# Designing a minibinder against a Corynebacterium AAA+ ATPase

Our target was an AAA+ superfamily ATPase from Corynebacterium.

Target sequence: MFHLRTQNGDHEVDLVVEGQRGALVGIEVKLSGAIDDRDVRHLHWFKGQMKGKVTDLAVLSSGRHAYRRSDGIAVIPLALLGL

Starting binder sequence: SSEEARRRARLLIRAGEALAFLLKRLGFGEARYTVNTPEGTYVVKTAEELREFFRDYAEKVLREA

Computed backbone of the complex, before any changes:
């Protein structure tokens, strides 16, 4: 499999965080500034597989604006965290 | 290109730092972090280990550029 990480452009890493009591957060790291529906397809699939255990979904991006998409996914710019 | 690789590496390092900072603040300082990459799936157990994973991954990106 040559380009799993490029299925949605600059997608590099998927991260699943499982906290105590089994709550799940799905996070994608995209190295592009623009986030479209293709970029979040895997997160939607993940939420559907986990039968209500997913408490949040997020994308880290190289863009400039923090926002929630209409589908509820948080977009978090790396620059917002000031690091 | 090596310029693109350096850019990607910097963003990956920033992502690891941002995730470690944010997840510790949200109460996920110790959690099960499953990281999927094109080369495999890895599990780490702390936000600091996650930060180091991203740093190591960024170094790999530079080596393979």
């Amino acid at each position: 499999m040559f380009h799993l990480r490029t299925q949605n452009g600059d997608h590099e890493v998927d991260l699943v965080v499982e906290g105590q009591r089994g709550a799940l957060v799905g996070i994608e790291v995209k190295l592009s500034g623009a986030i479209d529906d293709r970029d979040v397809r895997h997160l939607h699939w993940f939420k559907g597989q986990m039968k209500g255990k997913v408490t949040d979904l997020a994308v880290l991006s190289s863009g400039r604006h923090a926002y929630r998409r209409s589908d509820g996914i948080a977009v978090i710019p790396l620059a917002l965290l000031g690091l | 290109s090596s310029e693109e690789a350096r850019r990607r590496a910097r963003l990956l390092i920033r992502a690891g730092e941002a995730l470690a900072f944010l997840l510790k603040r949200l109460g996920f300082g110790e959690a099960r972090y499953t990281v999927n990459t094109p080369e495999g799936t890895y599990v780490v157990k702390t936000a600091e280990e996650l930060r180091e994973f991203f740093r190591d991954y960024a170094e790999k990106v530079l080596r393979e550029a």

Every structure and outcome here was computed rather than measured, with effects judged by comparing predicted interfaces.

## Step 1: L23I+Y57K

We began with the starting design as our template, the best binder so far. Its L23, in helix 1, rested on target V17, and its Y57, in helix 2, on target V13.

L23I+Y57K gave a large predicted loss. I23 only grazed target L15, and K57 hardly reached target V13. Both valines probably lost hydrophobic cover, though either mutation could have dominated.

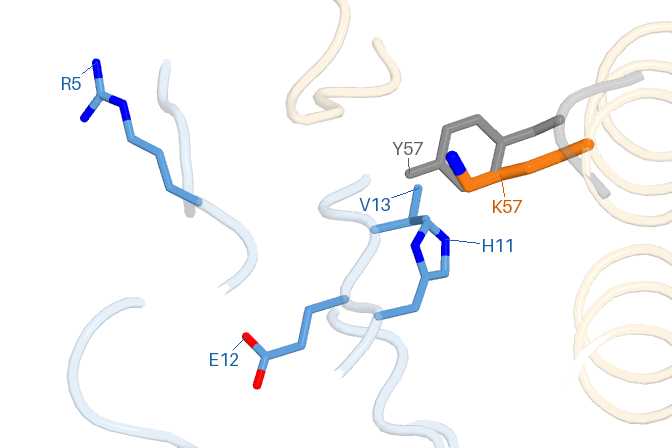
Y57K is shown near target R5, H11, E12 and V13, with the old side chain gray, the new one orange and target residues blue. Each close-up shows one of several predicted models, with close polar atoms joined by dashes; the text follows the consensus of the predictions, so the two can differ.

## Step 2: F28Y+Y33R

The binder's loop residue F28 lay against target V17 and G19, while Y33, on strand 1, covered target L15 and V17.

F28Y+Y33R was computed to be highly unfavorable, and the binder could not be placed reliably. Putting a charge over hydrophobic residues was a plausible cause, but there were no dependable contacts to check.

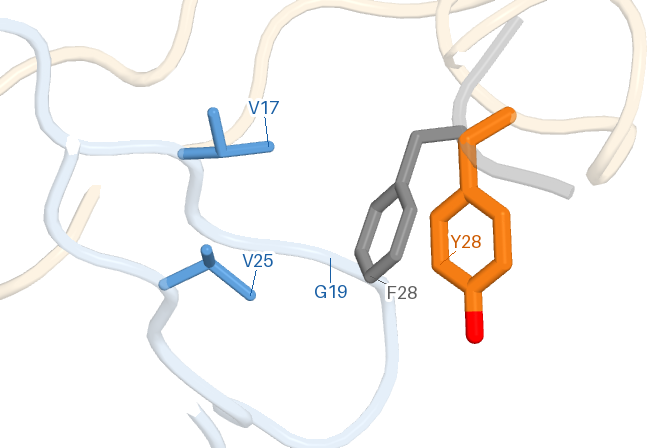
F28Y is overlaid on the template's pose, beside target V17, G19 and V25.

## Step 3: R8E+L23R

In helix 1, binder R8 formed a salt bridge with target E12 and leaned on target L31. Binder L23 met target V17.

With R8E+L23R, the modelled interaction got much weaker. E8 kept target L31 and hydrogen-bonded to target H11, while R23 found no stable partner. Charge repulsion near target E12, the lost leucine contact, or both may have been responsible.

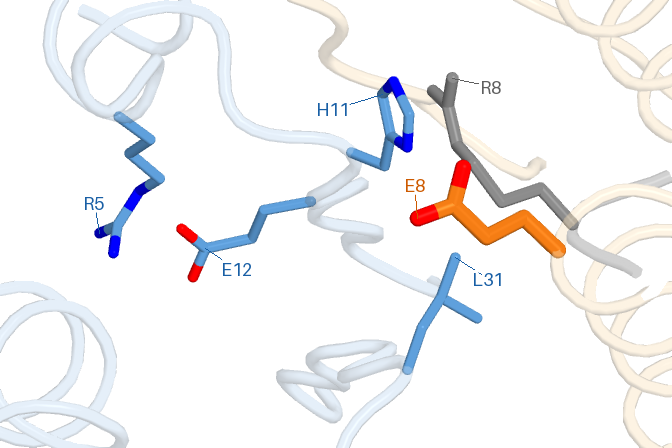
R8E appears with target R5, H11, E12 and L31.

## Step 4: L11F

Next came a single mutation, L11F, at a helix 1 leucine that touched target L31, S62 and L78.

It was predicted to be neutral, and the template stayed. The ring kept those partners and added target V29, K30 and S61, while binder T41 reached target H3. Notice that extra contacts alone did not improve the prediction.

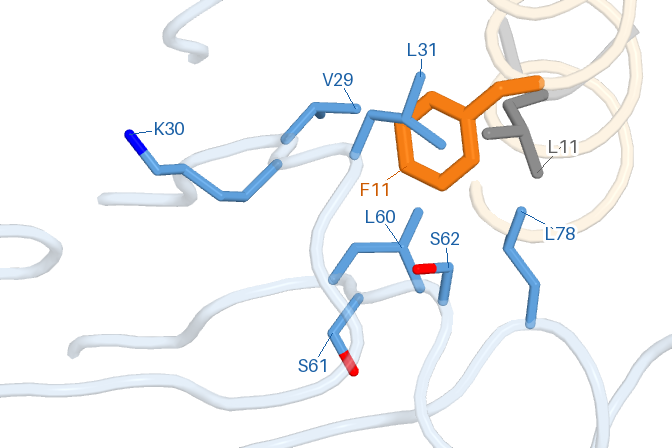
L11F is shown among target V29, K30, L31, L60, S61, S62 and L78.

## Step 5: F54H

Over in helix 2, F54H replaced a binder ring seated on target V13 and V29.

This variant was expected to be a much weaker binder. H54 barely brushed target V13, and new contacts elsewhere, from binder A15 to target V29 and binder N36 to target L4, did not compensate. The valines apparently suited a nonpolar ring better than a smaller, polar one.

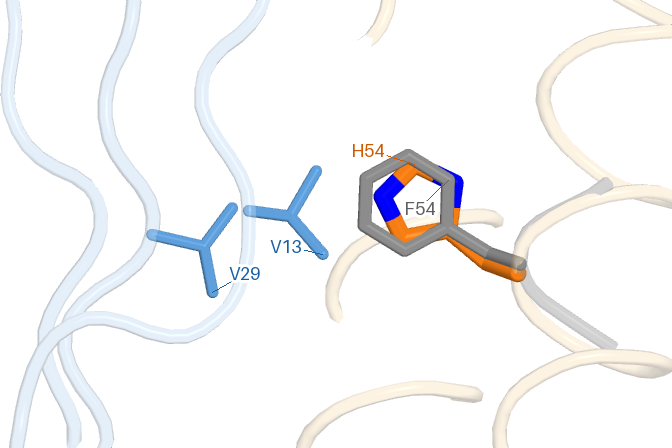
F54H is drawn beside target V13 and V29.

## Step 6: R14Y+L23Y

Back in helix 1, binder R14 hydrogen-bonded to the backbone of target L83, and binder L23 sat against target V17.

R14Y+L23Y was predicted to be strongly deleterious, leaving no trustworthy binding arrangement. Tyrosine may have failed to reproduce arginine's hydrogen bond, or been too bulky for the leucine's space.

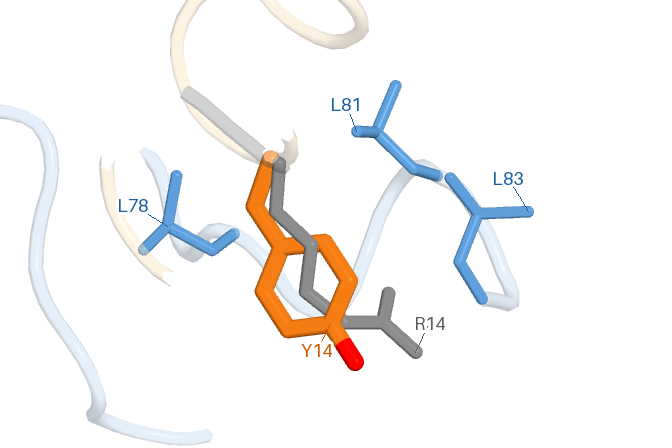
R14Y appears near target L78, L81 and L83.

## Step 7: R8H+R32Y

R8H+R32Y replaced two binder arginines. R8 contacted target E12 and L31, and R32, on strand 1, paired its backbone with that of target E18.

The result was a predicted loss. Y32 preserved the backbone bond, and H8 kept target L31 without the salt bridge. Binder L11 also lost target L78, and binder F28 lost target G19, so the cost may have been spread over several sites.

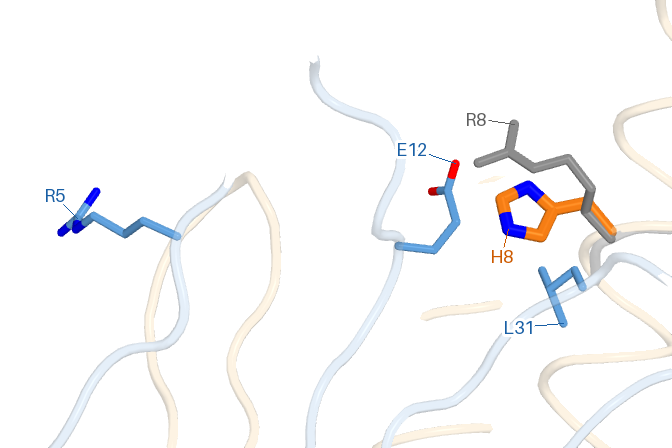
R8H is shown with target R5, E12 and L31.

## Step 8: R8K+F28Y

R8K+F28Y changed that same binder arginine on target E12 and L31, along with the loop ring on target V17 and G19.

The pair was computed to be favorable and became the template. K8 touched target L31 but made no salt bridge, so that bridge was dispensable here. Y28 retained its partners and added target V25. This wider coverage may have helped, although neither mutation was tested alone, and it made Y33R the likelier culprit in step 2.

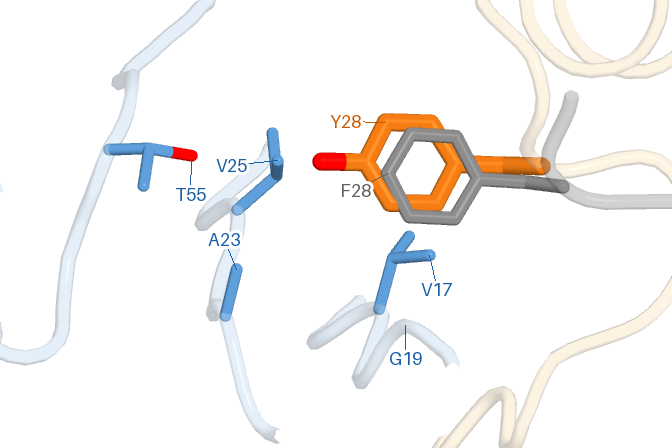
F28Y is drawn with target V17, G19, A23, V25 and T55.

## Step 9: R32H+T37K

Along binder strand 1, R32 shared a backbone hydrogen bond with target E18, and T37 rested on target V13.

R32H+T37K brought a large predicted loss, with no reliable placement of the binder. Exchanging a strand-friendly threonine for a long, charged lysine beside a valine might have contributed.

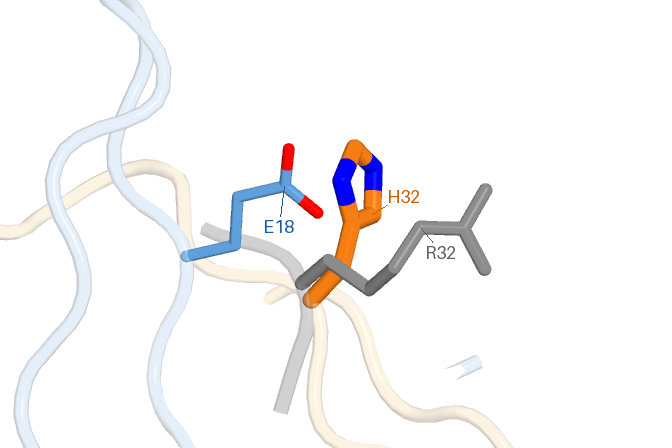
R32H is superimposed on the template's pose next to target E18.

## Step 10: L11A+Y33F

L11A+Y33F trimmed two binder side chains: the leucine facing target L31, S62 and L78, and the tyrosine lying over target L15 and V17.

The modelled interaction got stronger, and both mutations entered the template. A11 touched only target L31, while F33 kept both partners. Elsewhere, binder R14 and A18 gained target L78 and L80, respectively, and binder N36 hydrogen-bonded to the backbone of target F2. Perhaps less bulk, or losing a hydroxyl beside a hydrophobic surface, let the binder settle more snugly.

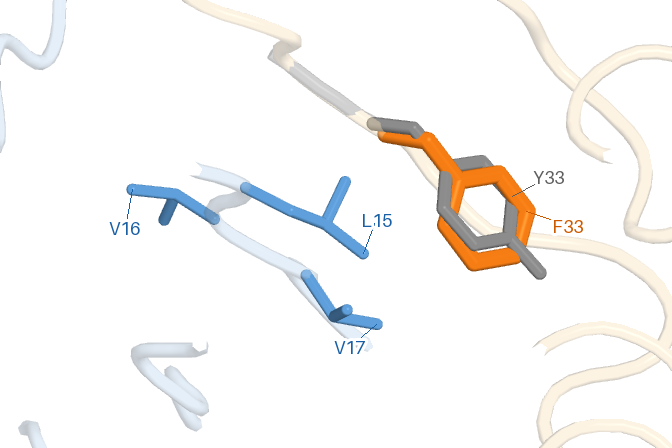
Y33F appears alongside target L15, V16 and V17.

## Step 11: N36V

N36V altered that strand 1 asparagine. Besides its bond to target F2, it lay against target D14 and paired with its backbone.

The mutation was computed to be very unfavorable. V36 kept the backbone pairing and touched target L4, but the bond to target F2 disappeared, as did contacts from binder R14, A18 and L23. A polar side chain here seemed to help position the wider interface.

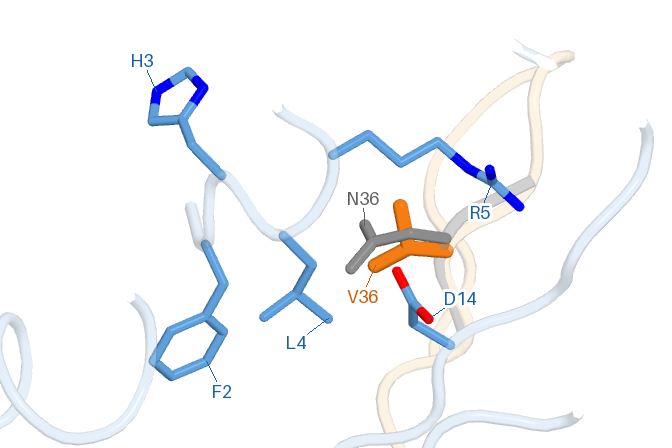
N36V is shown amid target F2, H3, L4, R5 and D14.

## Step 12: A31H+F33N

The binder's loop residue A31 just skimmed target V17 and E18, whereas its F33 covered target L15 and V17.

A31H+F33N was expected to be a far weaker binder, and no convincing complex emerged. Replacing the ring with a small amide probably uncovered the hydrophobic patch, though crowding by histidine remained possible.

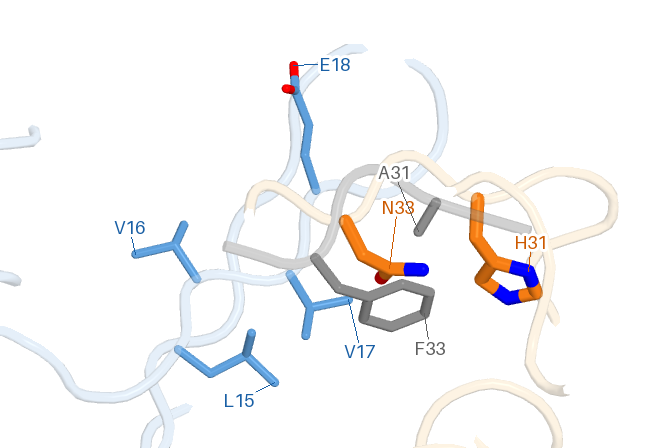
A31H+F33N is drawn with target L15, V16, V17 and E18.

## Step 13: L26M

L26M changed a leucine in binder helix 1 that had no consistent contact with the target.

It yielded a predicted gain and joined the template. Methionine made no lasting target contact either, so the contacts did not explain this result.

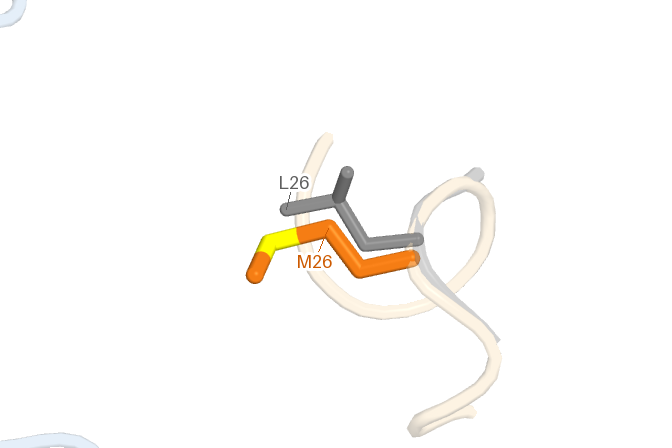
L26M is shown with no target residue close enough to draw.

## Step 14: T34I+V35P

In the middle of binder strand 1, T34 paired its backbone with target V16, and V35 lightly touched target V13, D14 and L15.

T34I+V35P was predicted to be severely deleterious, and the binder's position became uncertain. Proline was the natural suspect: it lacks a backbone NH and tends to distort strands. Still, its effect was not separated from isoleucine's.

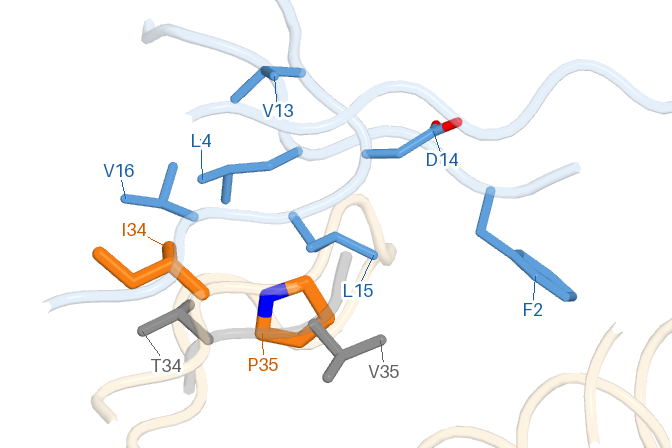
T34I+V35P appears with target F2, L4, V13, D14, L15 and V16.

## Step 15: F21R+F33Y

Two binder phenylalanines changed in F21R+F33Y. F21, in helix 1, lay on target L80 and L81, and F33 on target L15 and V17.

The modelled interaction became far weaker. R21 traded hydrophobic contact for a hydrogen bond to the backbone of target L81, while Y33 kept its partners. Binder R14 lost target L78 and its bond to target L83, and binder A18 shifted from target L80 to L81. The helix seemed less well seated on these leucines.

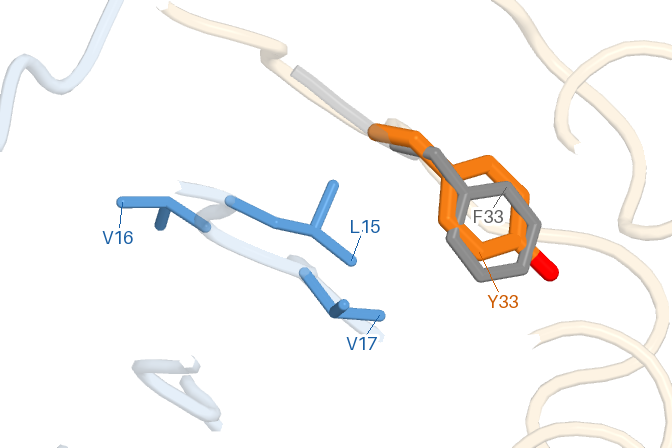
F33Y is shown beside target L15, V16 and V17.

## Step 16: A11L+F33Y

Binder A11 touched target L31, and binder F33 again covered target L15 and V17. A11L+F33Y restored both starting residues.

The predicted loss was large. L11 regained target L78 as binder R14 lost it, and binder A18 again moved from target L80 to L81. Y33 kept the same neighbors, but similar shifts in both F33Y variants hinted that its hydroxyl affected how the helix sat. No step isolated that effect.

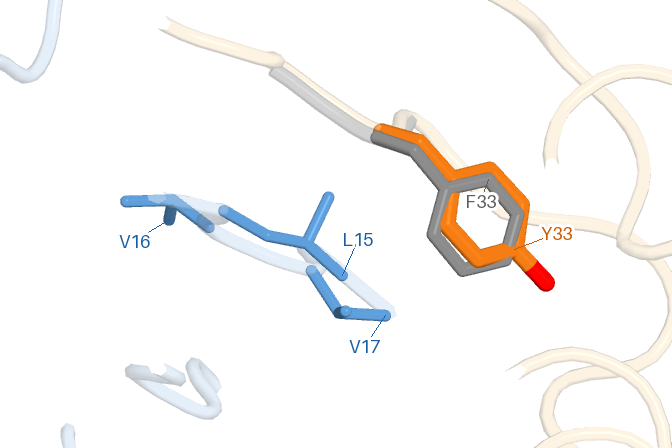
F33Y, here from A11L+F33Y, appears with target L15, V16 and V17.

## Step 17: A15D

A15D replaced an alanine in binder helix 1 that made only glancing contact with target V29, L60 and L78.

It was computed to be strongly unfavorable, and no dependable pose was found. Those light contacts probably concealed a tight, hydrophobic space where a carboxylate would be costly to bury.

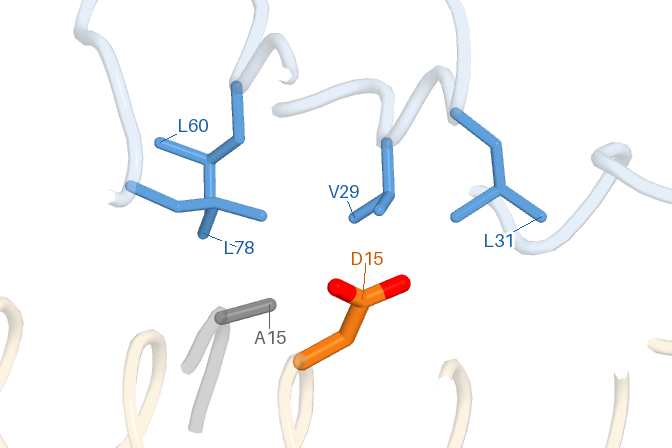
A15D is drawn among target V29, L31, L60 and L78.

## The final design and what this target wants

The best design came from step 13 and carried R8K+L11A+L26M+F28Y+Y33F. It showed a large predicted gain over the start, with a confidently modelled interface.

Final binder sequence: SSEEARRKARALIRAGEALAFLLKRMGYGEARFTVNTPEGTYVVKTAEELREFFRDYAEKVLREA

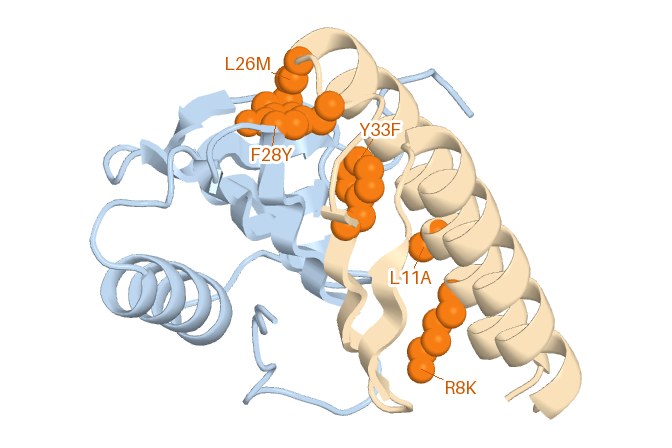
The whole final complex is shown with the target pale blue, the binder pale orange and side chains that differ from the start as orange spheres.

So what did the predictions favor? First, they favored a binder strand whose positions 32, 34 and 36 paired with the backbones of target E18, V16 and D14. That strand did best with phenylalanine at 33 and a hydrogen-bonding asparagine at 36, whose partner in the final model was target H3.

Second, they favored hydrophobic cover: binder L19 on target L15, I27 and L60, binder L23 and Y28 on target V17, and binder F54 on target V13 and V29. Binder R14, A18, F21 and L22 engaged the target's C-terminal leucines, with R14 also bonding to the backbone. Alanine sufficed at binder positions 11 and 15, lysine served at 8 without a salt bridge, and methionine helped at 26 for unexplained reasons.

The clearest things to avoid were aspartate at binder position 15, valine at 36 and histidine at 54. Paired mutations also argued, less directly, against proline in the pairing strand and against charged or small polar residues on the binder's hydrophobic face.